The starting design is an antibody Fv that finds no dependable position on its target, a putative helicase from Micrococcaceae, or possibly one domain of it. All structures and binding outcomes here are predicted by a model, not measured in an assay.

Target sequence: MMVRNALFRRVELFADERDRILGELDEVSGWDADAWADAMDDYFDAYDDIYTDAEARSPKLVQIDDNVREHPGIWKVQQTFADPEDNFDWGIRAEVDLAASDDAGYPVLKILSVGEF

Starting design: VH: DVQLQESGPSLVKPSQTLSLTCSVTGDSKKIRRLSWIRKFPGNRLEYMGFVTKVDETDYNPSLKSRISITRDTSKNQYYLDLNSVTTEDTATYYCANRSYKYWGQGTLVTVSA VL: DIVLTQSPATLSVTPGNSVSLSCRASQSVGNRLHWYQQKSHESPRLLIKYASELVSGIPSRFSGSGSGTDFTLSINSVETEDFGMYFCQQRTGYPYTFGGGTKLEIK

This is the structural model for those sequences.
Amino acid sequence: MMVRNALFRRVELFADERDRILGELDEVSGWDADAWADAMDDYFDAYDDIYTDAEARSPKLVQIDDNVREHPGIWKVQQTFADPEDNFDWGIRAEVDLAASDDAGYPVLKILSVGEF
Amino acid sequence: DVQLQESGPSLVKPSQTLSLTCSVTGDSKKIRRLSWIRKFPGNRLEYMGFVTKVDETDYNPSLKSRISITRDTSKNQYYLDLNSVTTEDTATYYCANRSYKYWGQGTLVTVSA
Amino acid sequence: DIVLTQSPATLSVTPGNSVSLSCRASQSVGNRLHWYQQKSHESPRLLIKYASELVSGIPSRFSGSGSGTDFTLSINSVETEDFGMYFCQQRTGYPYTFGGGTKLEIK
Repeated sequence: MMVRNALFRRVELFADERDRILGELDEVSGWDADAWADAMDDYFDAYDDIYTDAEARSPKLVQIDDNVREHPGIWKVQQTFADPEDNFDWGIRAEVDLAASDDAGYPVLKILSVGEF
Repeated sequence: DVQLQESGPSLVKPSQTLSLTCSVTGDSKKIRRLSWIRKFPGNRLEYMGFVTKVDETDYNPSLKSRISITRDTSKNQYYLDLNSVTTEDTATYYCANRSYKYWGQGTLVTVSA
Repeated sequence: DIVLTQSPATLSVTPGNSVSLSCRASQSVGNRLHWYQQKSHESPRLLIKYASELVSGIPSRFSGSGSGTDFTLSINSVETEDFGMYFCQQRTGYPYTFGGGTKLEIK
């Protein structure tokens, strides 16, 4: 629930081209406003739109790898974008720092990539 | 395929407001964020600002007290207003998309008494 | 603001020869440096994005190199249609800024 909301908030900001707000959220992990703007340039060269409706919010478009035996203290998460061609070939890959998230009371994300899979 | 076209007055008097329109024809969905850029005599290019599809704006700090960029979705048009112009605002004005791949042809605006 | 300094200001060349144009940034811009051509009475035309990526439809005689603060646009075997202004632009920090340009003219 909380991880899905945190990921989808970034989809909403991406759809509105709010690269400066996204940068404020993620610059600690190296995803500043310029990195987000670069991803937007590439995505919107490939697709005319990114959807944020109920279908775009579907749990089917979120993958959570919670195998803490392989990656202690970390969930590996992915949010797939709903594009107009139904290719589902773009998204956000991130890690959730479980200890930091417990301390903060909300998901602490480290963005690994935003782009084509 | 998308086309951008700037339009507006070619002559504006000092202290007036310069008002320009960027019209989008063709595949208008390709234009989501629209930027204004100007080229001064002597070939210096200056980013002026942009507006997004949700009316969020960014303005060059050198202009932020004088500039307004707006849009009308129903007309596929974007507008530039620059207040209190001086002869130093004489330039060719362009609109361009987010990636600077699509540009209008430019419109020369002279600020003169 | 990030200042981009282009040199030389003017470059005279005989068609068929090769040239290199320089762009130096006042601080690192990573690879977020783009090159434009502008001929008389035309709008700027994007040639190279991200320092070295040739834009689709641009002749292969154009190439770009560099990272950080020092960038080069190279034109192998200049053709008569290549004469005009060349600008670099950084997109790493707002406001985005352009270099002062290099004029490529016939010798």

Numbering runs sequentially along each chain, without an antibody scheme. Binder residues are marked heavy-chain or light-chain. Each variant is compared with the template, the best design so far.

Give a verdict on heavy-chain D58S with S99G: tighter, looser, or same binding? Looser, by prediction. The edits remove a charge from CDR-H2 and a small side chain from CDR-H3, but neither design docks reliably, so contacts cannot explain the result.

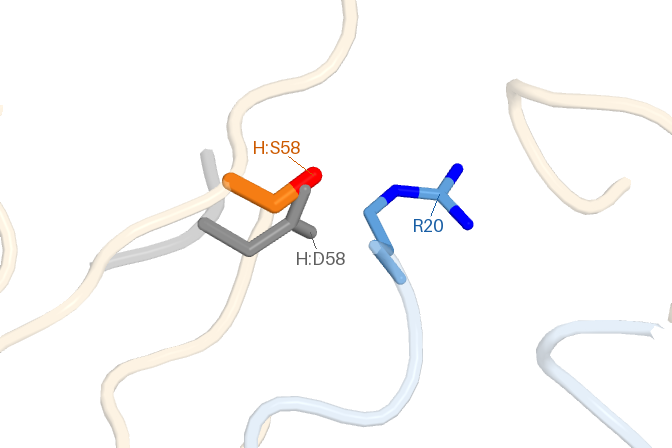
Heavy-chain D58S near target R20, with the old side chain gray, the new one orange and the target blue. These views use one predicted model apiece and draw its polar contacts as dashes; a bond that most other predictions lack is treated as absent in the text.

What does heavy-chain V54N do to binding? It weakens predicted binding. A polar amide replaces a hydrophobic side chain in CDR-H2, but the pose remains too uncertain to suggest a cause.

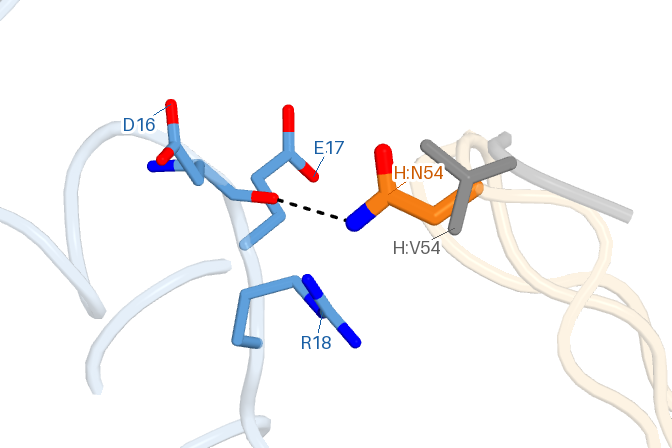
Heavy-chain V54N near target D16, E17 and R18, with the old binder laid onto the new pose.

Should I expect light-chain Y50R to leave binding intact, or change it? Expect a large change for the better. The binder now has a defined pose, in which this CDR-L2 arginine rests against target D38 and forms salt bridges with D38 and D42. Pairing with two acids on successive helical turns, which neutral tyrosine cannot do by charge, plausibly anchors it. This variant becomes the template.

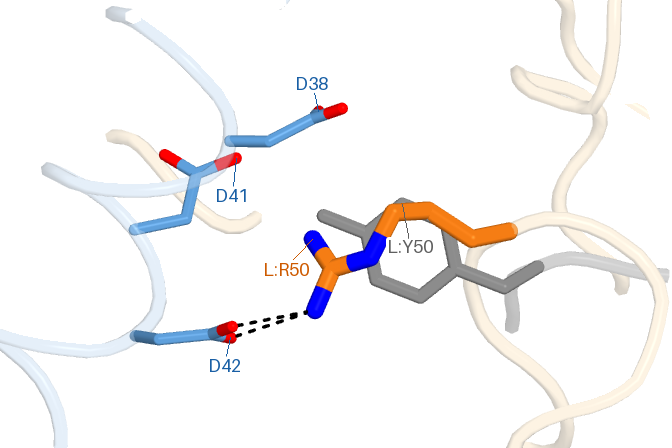
Light-chain Y50R near target D38, D41 and D42.

After heavy-chain V54I and E56D, how well does this binder bind? Probably better than before. In CDR-H2, valine lies against target D16, while the larger isoleucine also reaches R18. The shorter aspartate gives up glutamate's salt bridge to target R18. Extra packing may outweigh that loss, though neither edit is tested alone. Both carry forward.

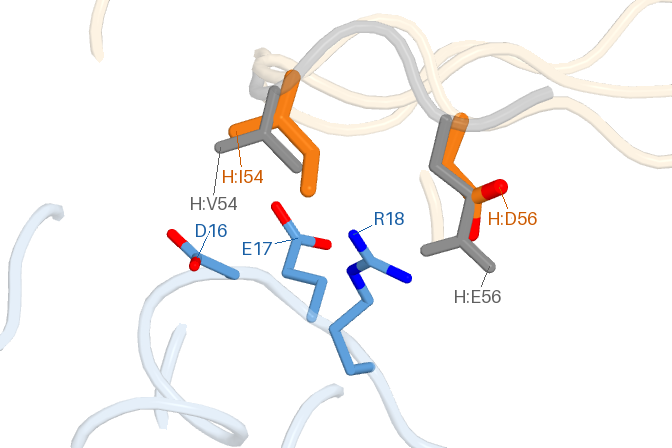
Heavy-chain V54I and E56D near target D16, E17 and R18.

Is binding tighter, looser, or the same with light-chain K49R? Looser, the model predicts. Either side chain at this framework position pairs with target D42, and light-chain R50 even gains a hydrogen bond to the backbone of target D38. The contacts leave the decline unexplained.

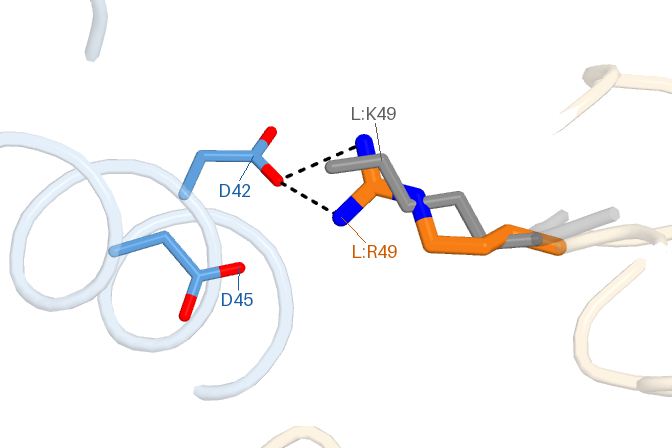
Light-chain K49R near target D42 and D45.

What do heavy-chain I54V and light-chain K49R do together? They weaken computed binding. Valine loses the packing against target R18, while arginine keeps the bridge to target D42. Since K49R is unfavorable alone, valine's share is uncertain.

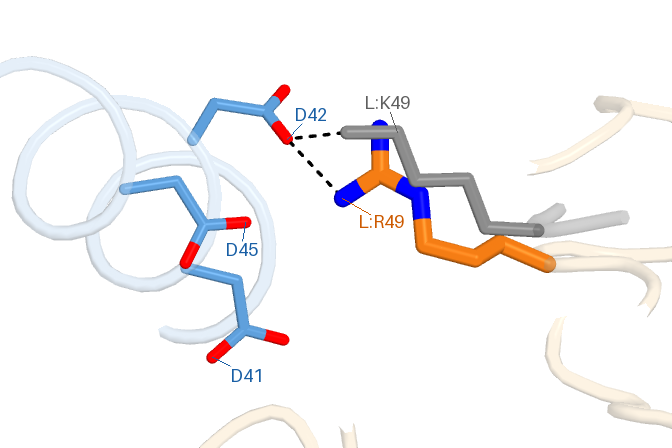
Light-chain K49R near target D41, D42 and D45.

Should I expect heavy-chain R33K with I54Q to change binding? Yes, expect it to be much worse. In the template, the CDR-H1 arginine only grazes target E17 and D19, and the isoleucine lies against target D16 and R18. The variant no longer docks reliably, and the blame cannot be divided.

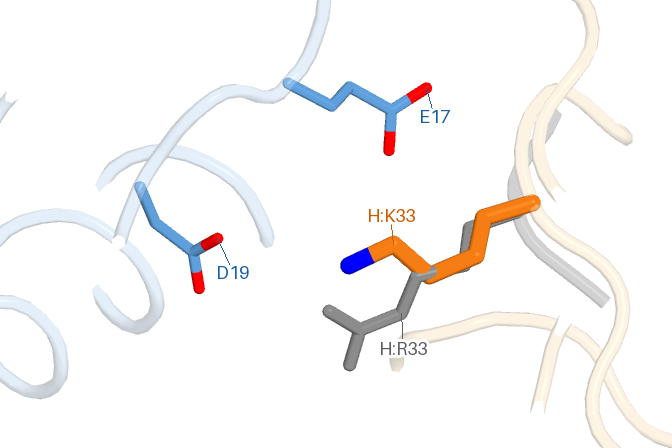
Heavy-chain R33K near target E17 and D19, with the variant laid onto the template's pose.

After light-chain R91K, how well does this binder bind? Probably about as well as before. Both side chains bridge from CDR-L3 to target D41, suggesting that charge matters more than shape here. The template keeps arginine.

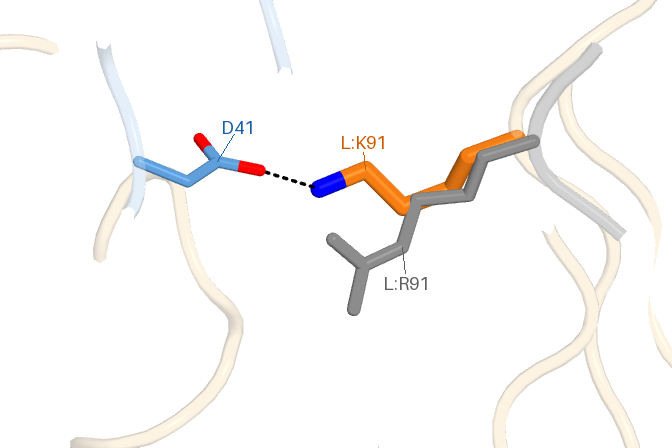
Light-chain R91K near target D41.

Give a verdict on heavy-chain D58E with light-chain P95Q: tighter, looser, or same? Much tighter, by prediction. The longer acid loses a salt bridge to target R20, and neither proline nor glutamine in CDR-L3 makes a lasting target contact. Elsewhere, hydrogen bonds appear from the heavy-chain R33 backbone to target E17, the light-chain G93 backbone to target D34, and light-chain Y94 to target D19, while light-chain T92 loses one to target D34. The benefit may come indirectly, through loops settling differently, and neither edit can claim it alone. Both enter the template.

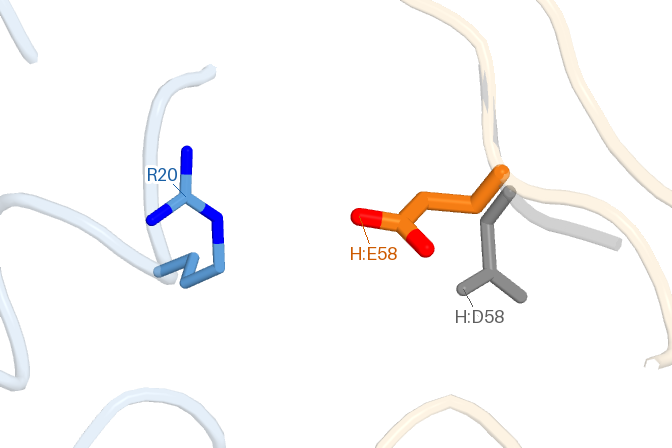
Heavy-chain D58E near target R20.

What does heavy-chain R98P do to binding? It greatly weakens predicted binding. This CDR-H3 arginine bridges target E17 and D41 while lying against M40 and F44, suiting a patch that is both acidic and hydrophobic. Proline merely brushes D41, and several CDR-H1 contacts also disappear.

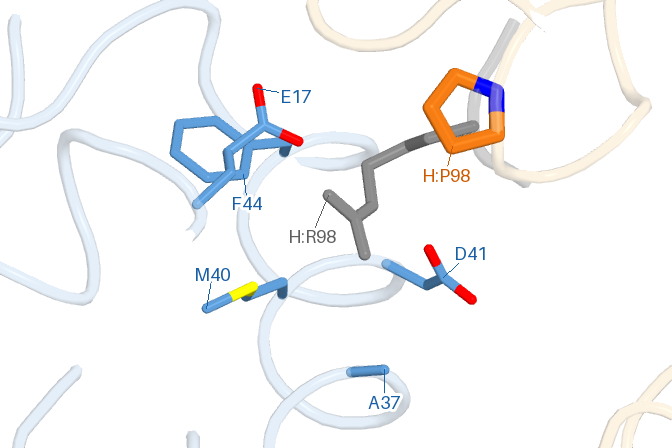
Heavy-chain R98P near target E17, M40, D41 and F44.

Should I expect heavy-chain R32G with R98T to leave binding intact? No, expect a steep decline. Heavy-chain R32, in CDR-H1, bridges target E17 and D49, leans on F44 and hydrogen-bonds to the backbones of A15 and D48. Glycine and threonine retain only glancing contacts, so losing both arginines' networks is the likely cause.

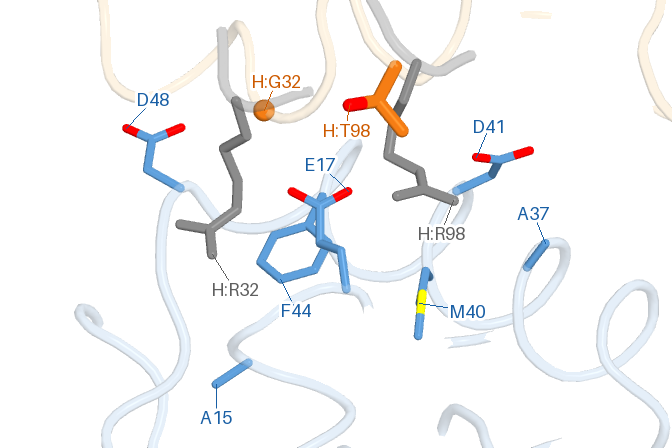
Heavy-chain R32G and R98T near target E17, D41, F44 and D48.

After heavy-chain T52L and light-chain Y94R, how well does this binder bind? Probably less well than before. The CDR-H2 position hardly meets the target either way. The CDR-L3 tyrosine packs and hydrogen-bonds with target D19 and R20, whereas arginine bridges D19 but puts positive charge beside R20. Repulsion may contribute, though the edits are not separated.

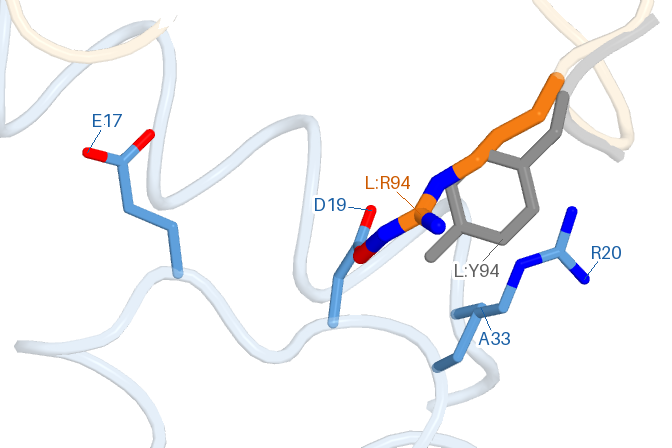
Light-chain Y94R near target D19 and R20.

Is binding tighter, looser, or the same with heavy-chain R32N and S99I? Far looser, as modelled. Of the arginine's contacts, asparagine keeps only the packing against target F44. In CDR-H3, isoleucine presses against target D41 and D45 but cannot supply serine's hydrogen bond to D45. Either loss could matter.

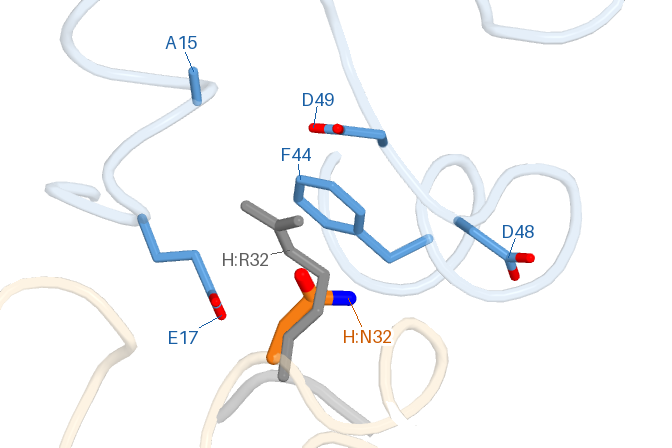
Heavy-chain R32N near target E17, F44, D48 and D49.

What does heavy-chain R98V do to binding? It sharply weakens computed binding. Valine only skims target D41, forfeiting both salt bridges and the packing against target M40 and F44. Together with the proline result, this points to a need for arginine's reach and charge.

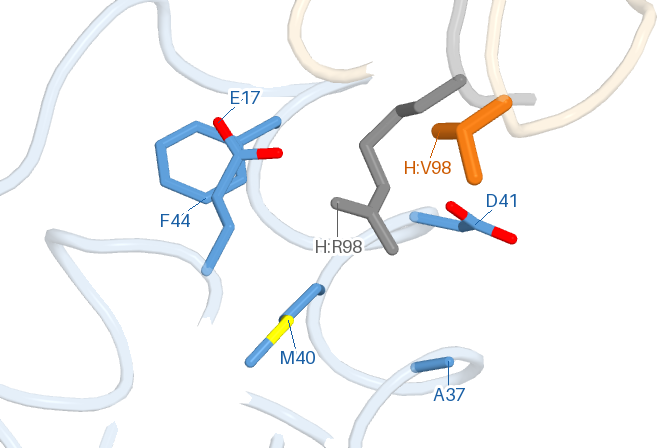
Heavy-chain R98V near target E17, M40, D41 and F44.

Should I expect heavy-chain R33I to leave binding intact, or change it? Expect a large change for the worse. In this template, the arginine bridges target D19 and its backbone hydrogen-bonds to target E17. Isoleucine simply rests against E17, and CDR-H3 loses contacts with target M40, F44 and D45. A hydrophobic side chain seems poorly suited to this acidic spot.

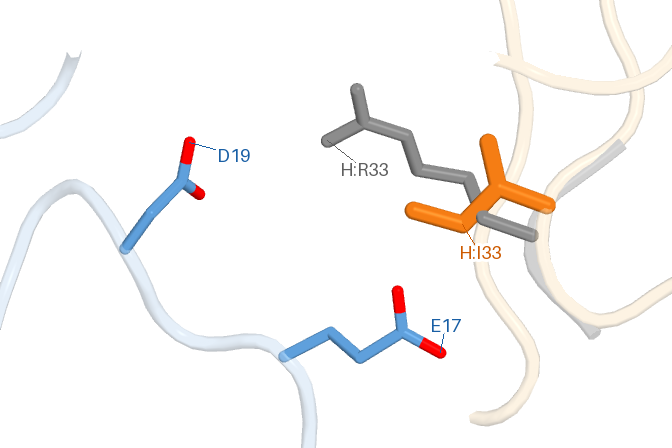
Heavy-chain R33I near target E17 and D19.

After heavy-chain I54W and light-chain R32M, how well does this binder bind? Probably far less well. Tryptophan covers target A15, D16 and E17 but leaves R18. Methionine, in CDR-L1, touches target D34 and D38 without arginine's salt bridge to D38. Added bulk, lost charge or both may be responsible.

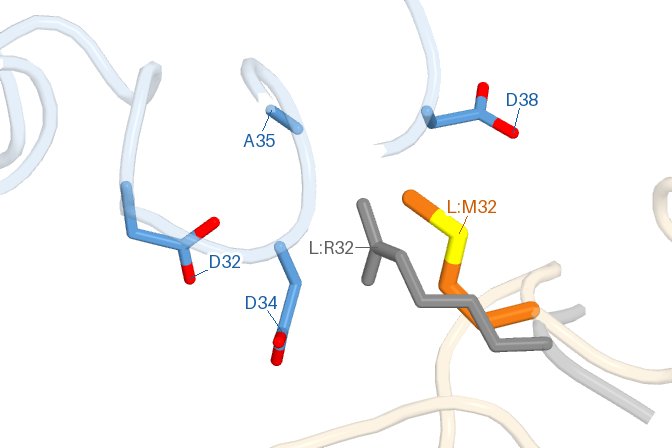
Light-chain R32M near target D32, D34 and D38.

Give a verdict on heavy-chain S99A: tighter, looser, or same? Much looser, by prediction. Removing the hydroxyl eliminates the hydrogen bond to target D45 and most contact with D41, and neighboring heavy-chain R98 slips off target F44. Serine appears to help position this loop.

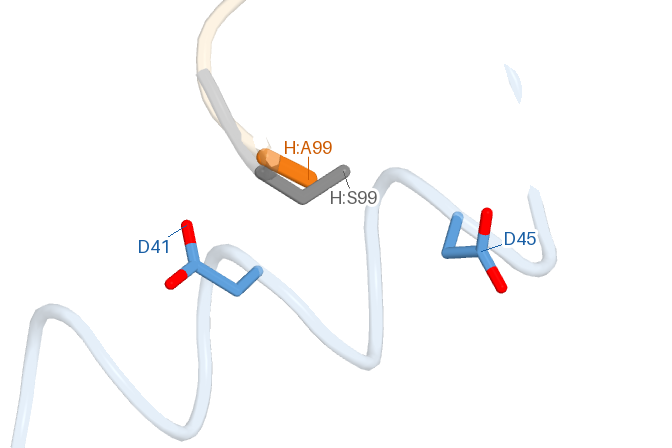
Heavy-chain S99A near target D41 and D45.

What do heavy-chain D27S and R32N do to binding? Nothing notable; predicted binding holds steady. Serine removes a CDR-H1 negative charge close to target D48. Asparagine loses the arginine's polar contacts but lies against target E17 and F44, while heavy-chain K30 and K53 take up salt bridges to target D49. Reduced repulsion and these replacement pairings may offset the loss. The template is unchanged.

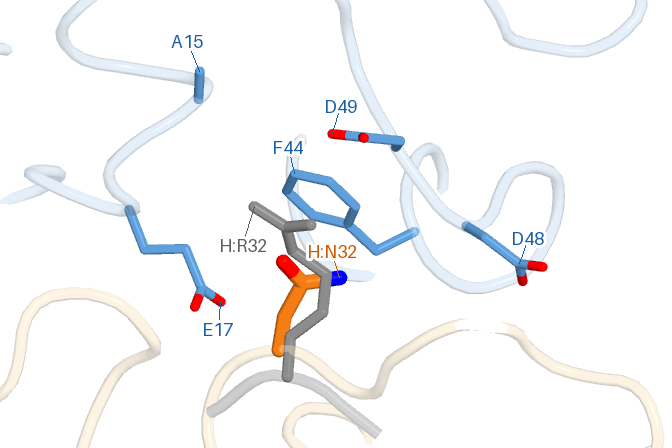
Heavy-chain R32N near target A15, E17, F44, D48 and D49.

The best design overall carries heavy-chain V54I, E56D and D58E with light-chain Y50R and P95Q. It has a confidently modelled interface and is predicted to bind far better than the start.

Final design: VH: DVQLQESGPSLVKPSQTLSLTCSVTGDSKKIRRLSWIRKFPGNRLEYMGFVTKIDDTEYNPSLKSRISITRDTSKNQYYLDLNSVTTEDTATYYCANRSYKYWGQGTLVTVSA VL: DIVLTQSPATLSVTPGNSVSLSCRASQSVGNRLHWYQQKSHESPRLLIKRASELVSGIPSRFSGSGSGTDFTLSINSVETEDFGMYFCQQRTGYQYTFGGGTKLEIK

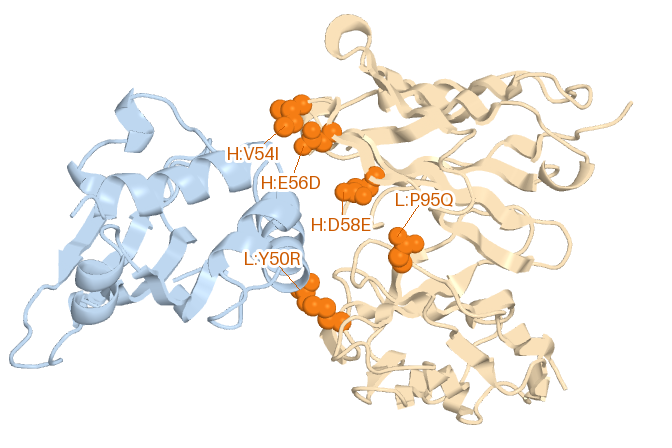
The final complex, with the target pale blue, the binder pale orange and side chains that differ from the start as orange spheres.

The predictions favor well-placed positive charge against this largely acidic surface. Light-chain R32, K49, R50 and R91 engage target D38, D41 and D42, with R50 the clearest single gain and lysine acceptable at 91. Heavy-chain R98 supplies both charge and packing, R33 pairs with target D19, and S99 offers a small hydroxyl to target D45. Heavy-chain R32 is well connected, yet asparagine is tolerated there alongside D27S.

Near target R18 and R20, the favored designs have isoleucine at heavy-chain 54, aspartate at 56 (bridging R18 in the final model) and tyrosine at light-chain 94, together with the pair of heavy-chain E58 and light-chain Q95. The predictions argue against trading heavy-chain R33, R98 or S99 for nonpolar residues. They also discourage adding arginine indiscriminately: light-chain 49 prefers lysine, and at light-chain 94 it would face one of the target's own positive charges.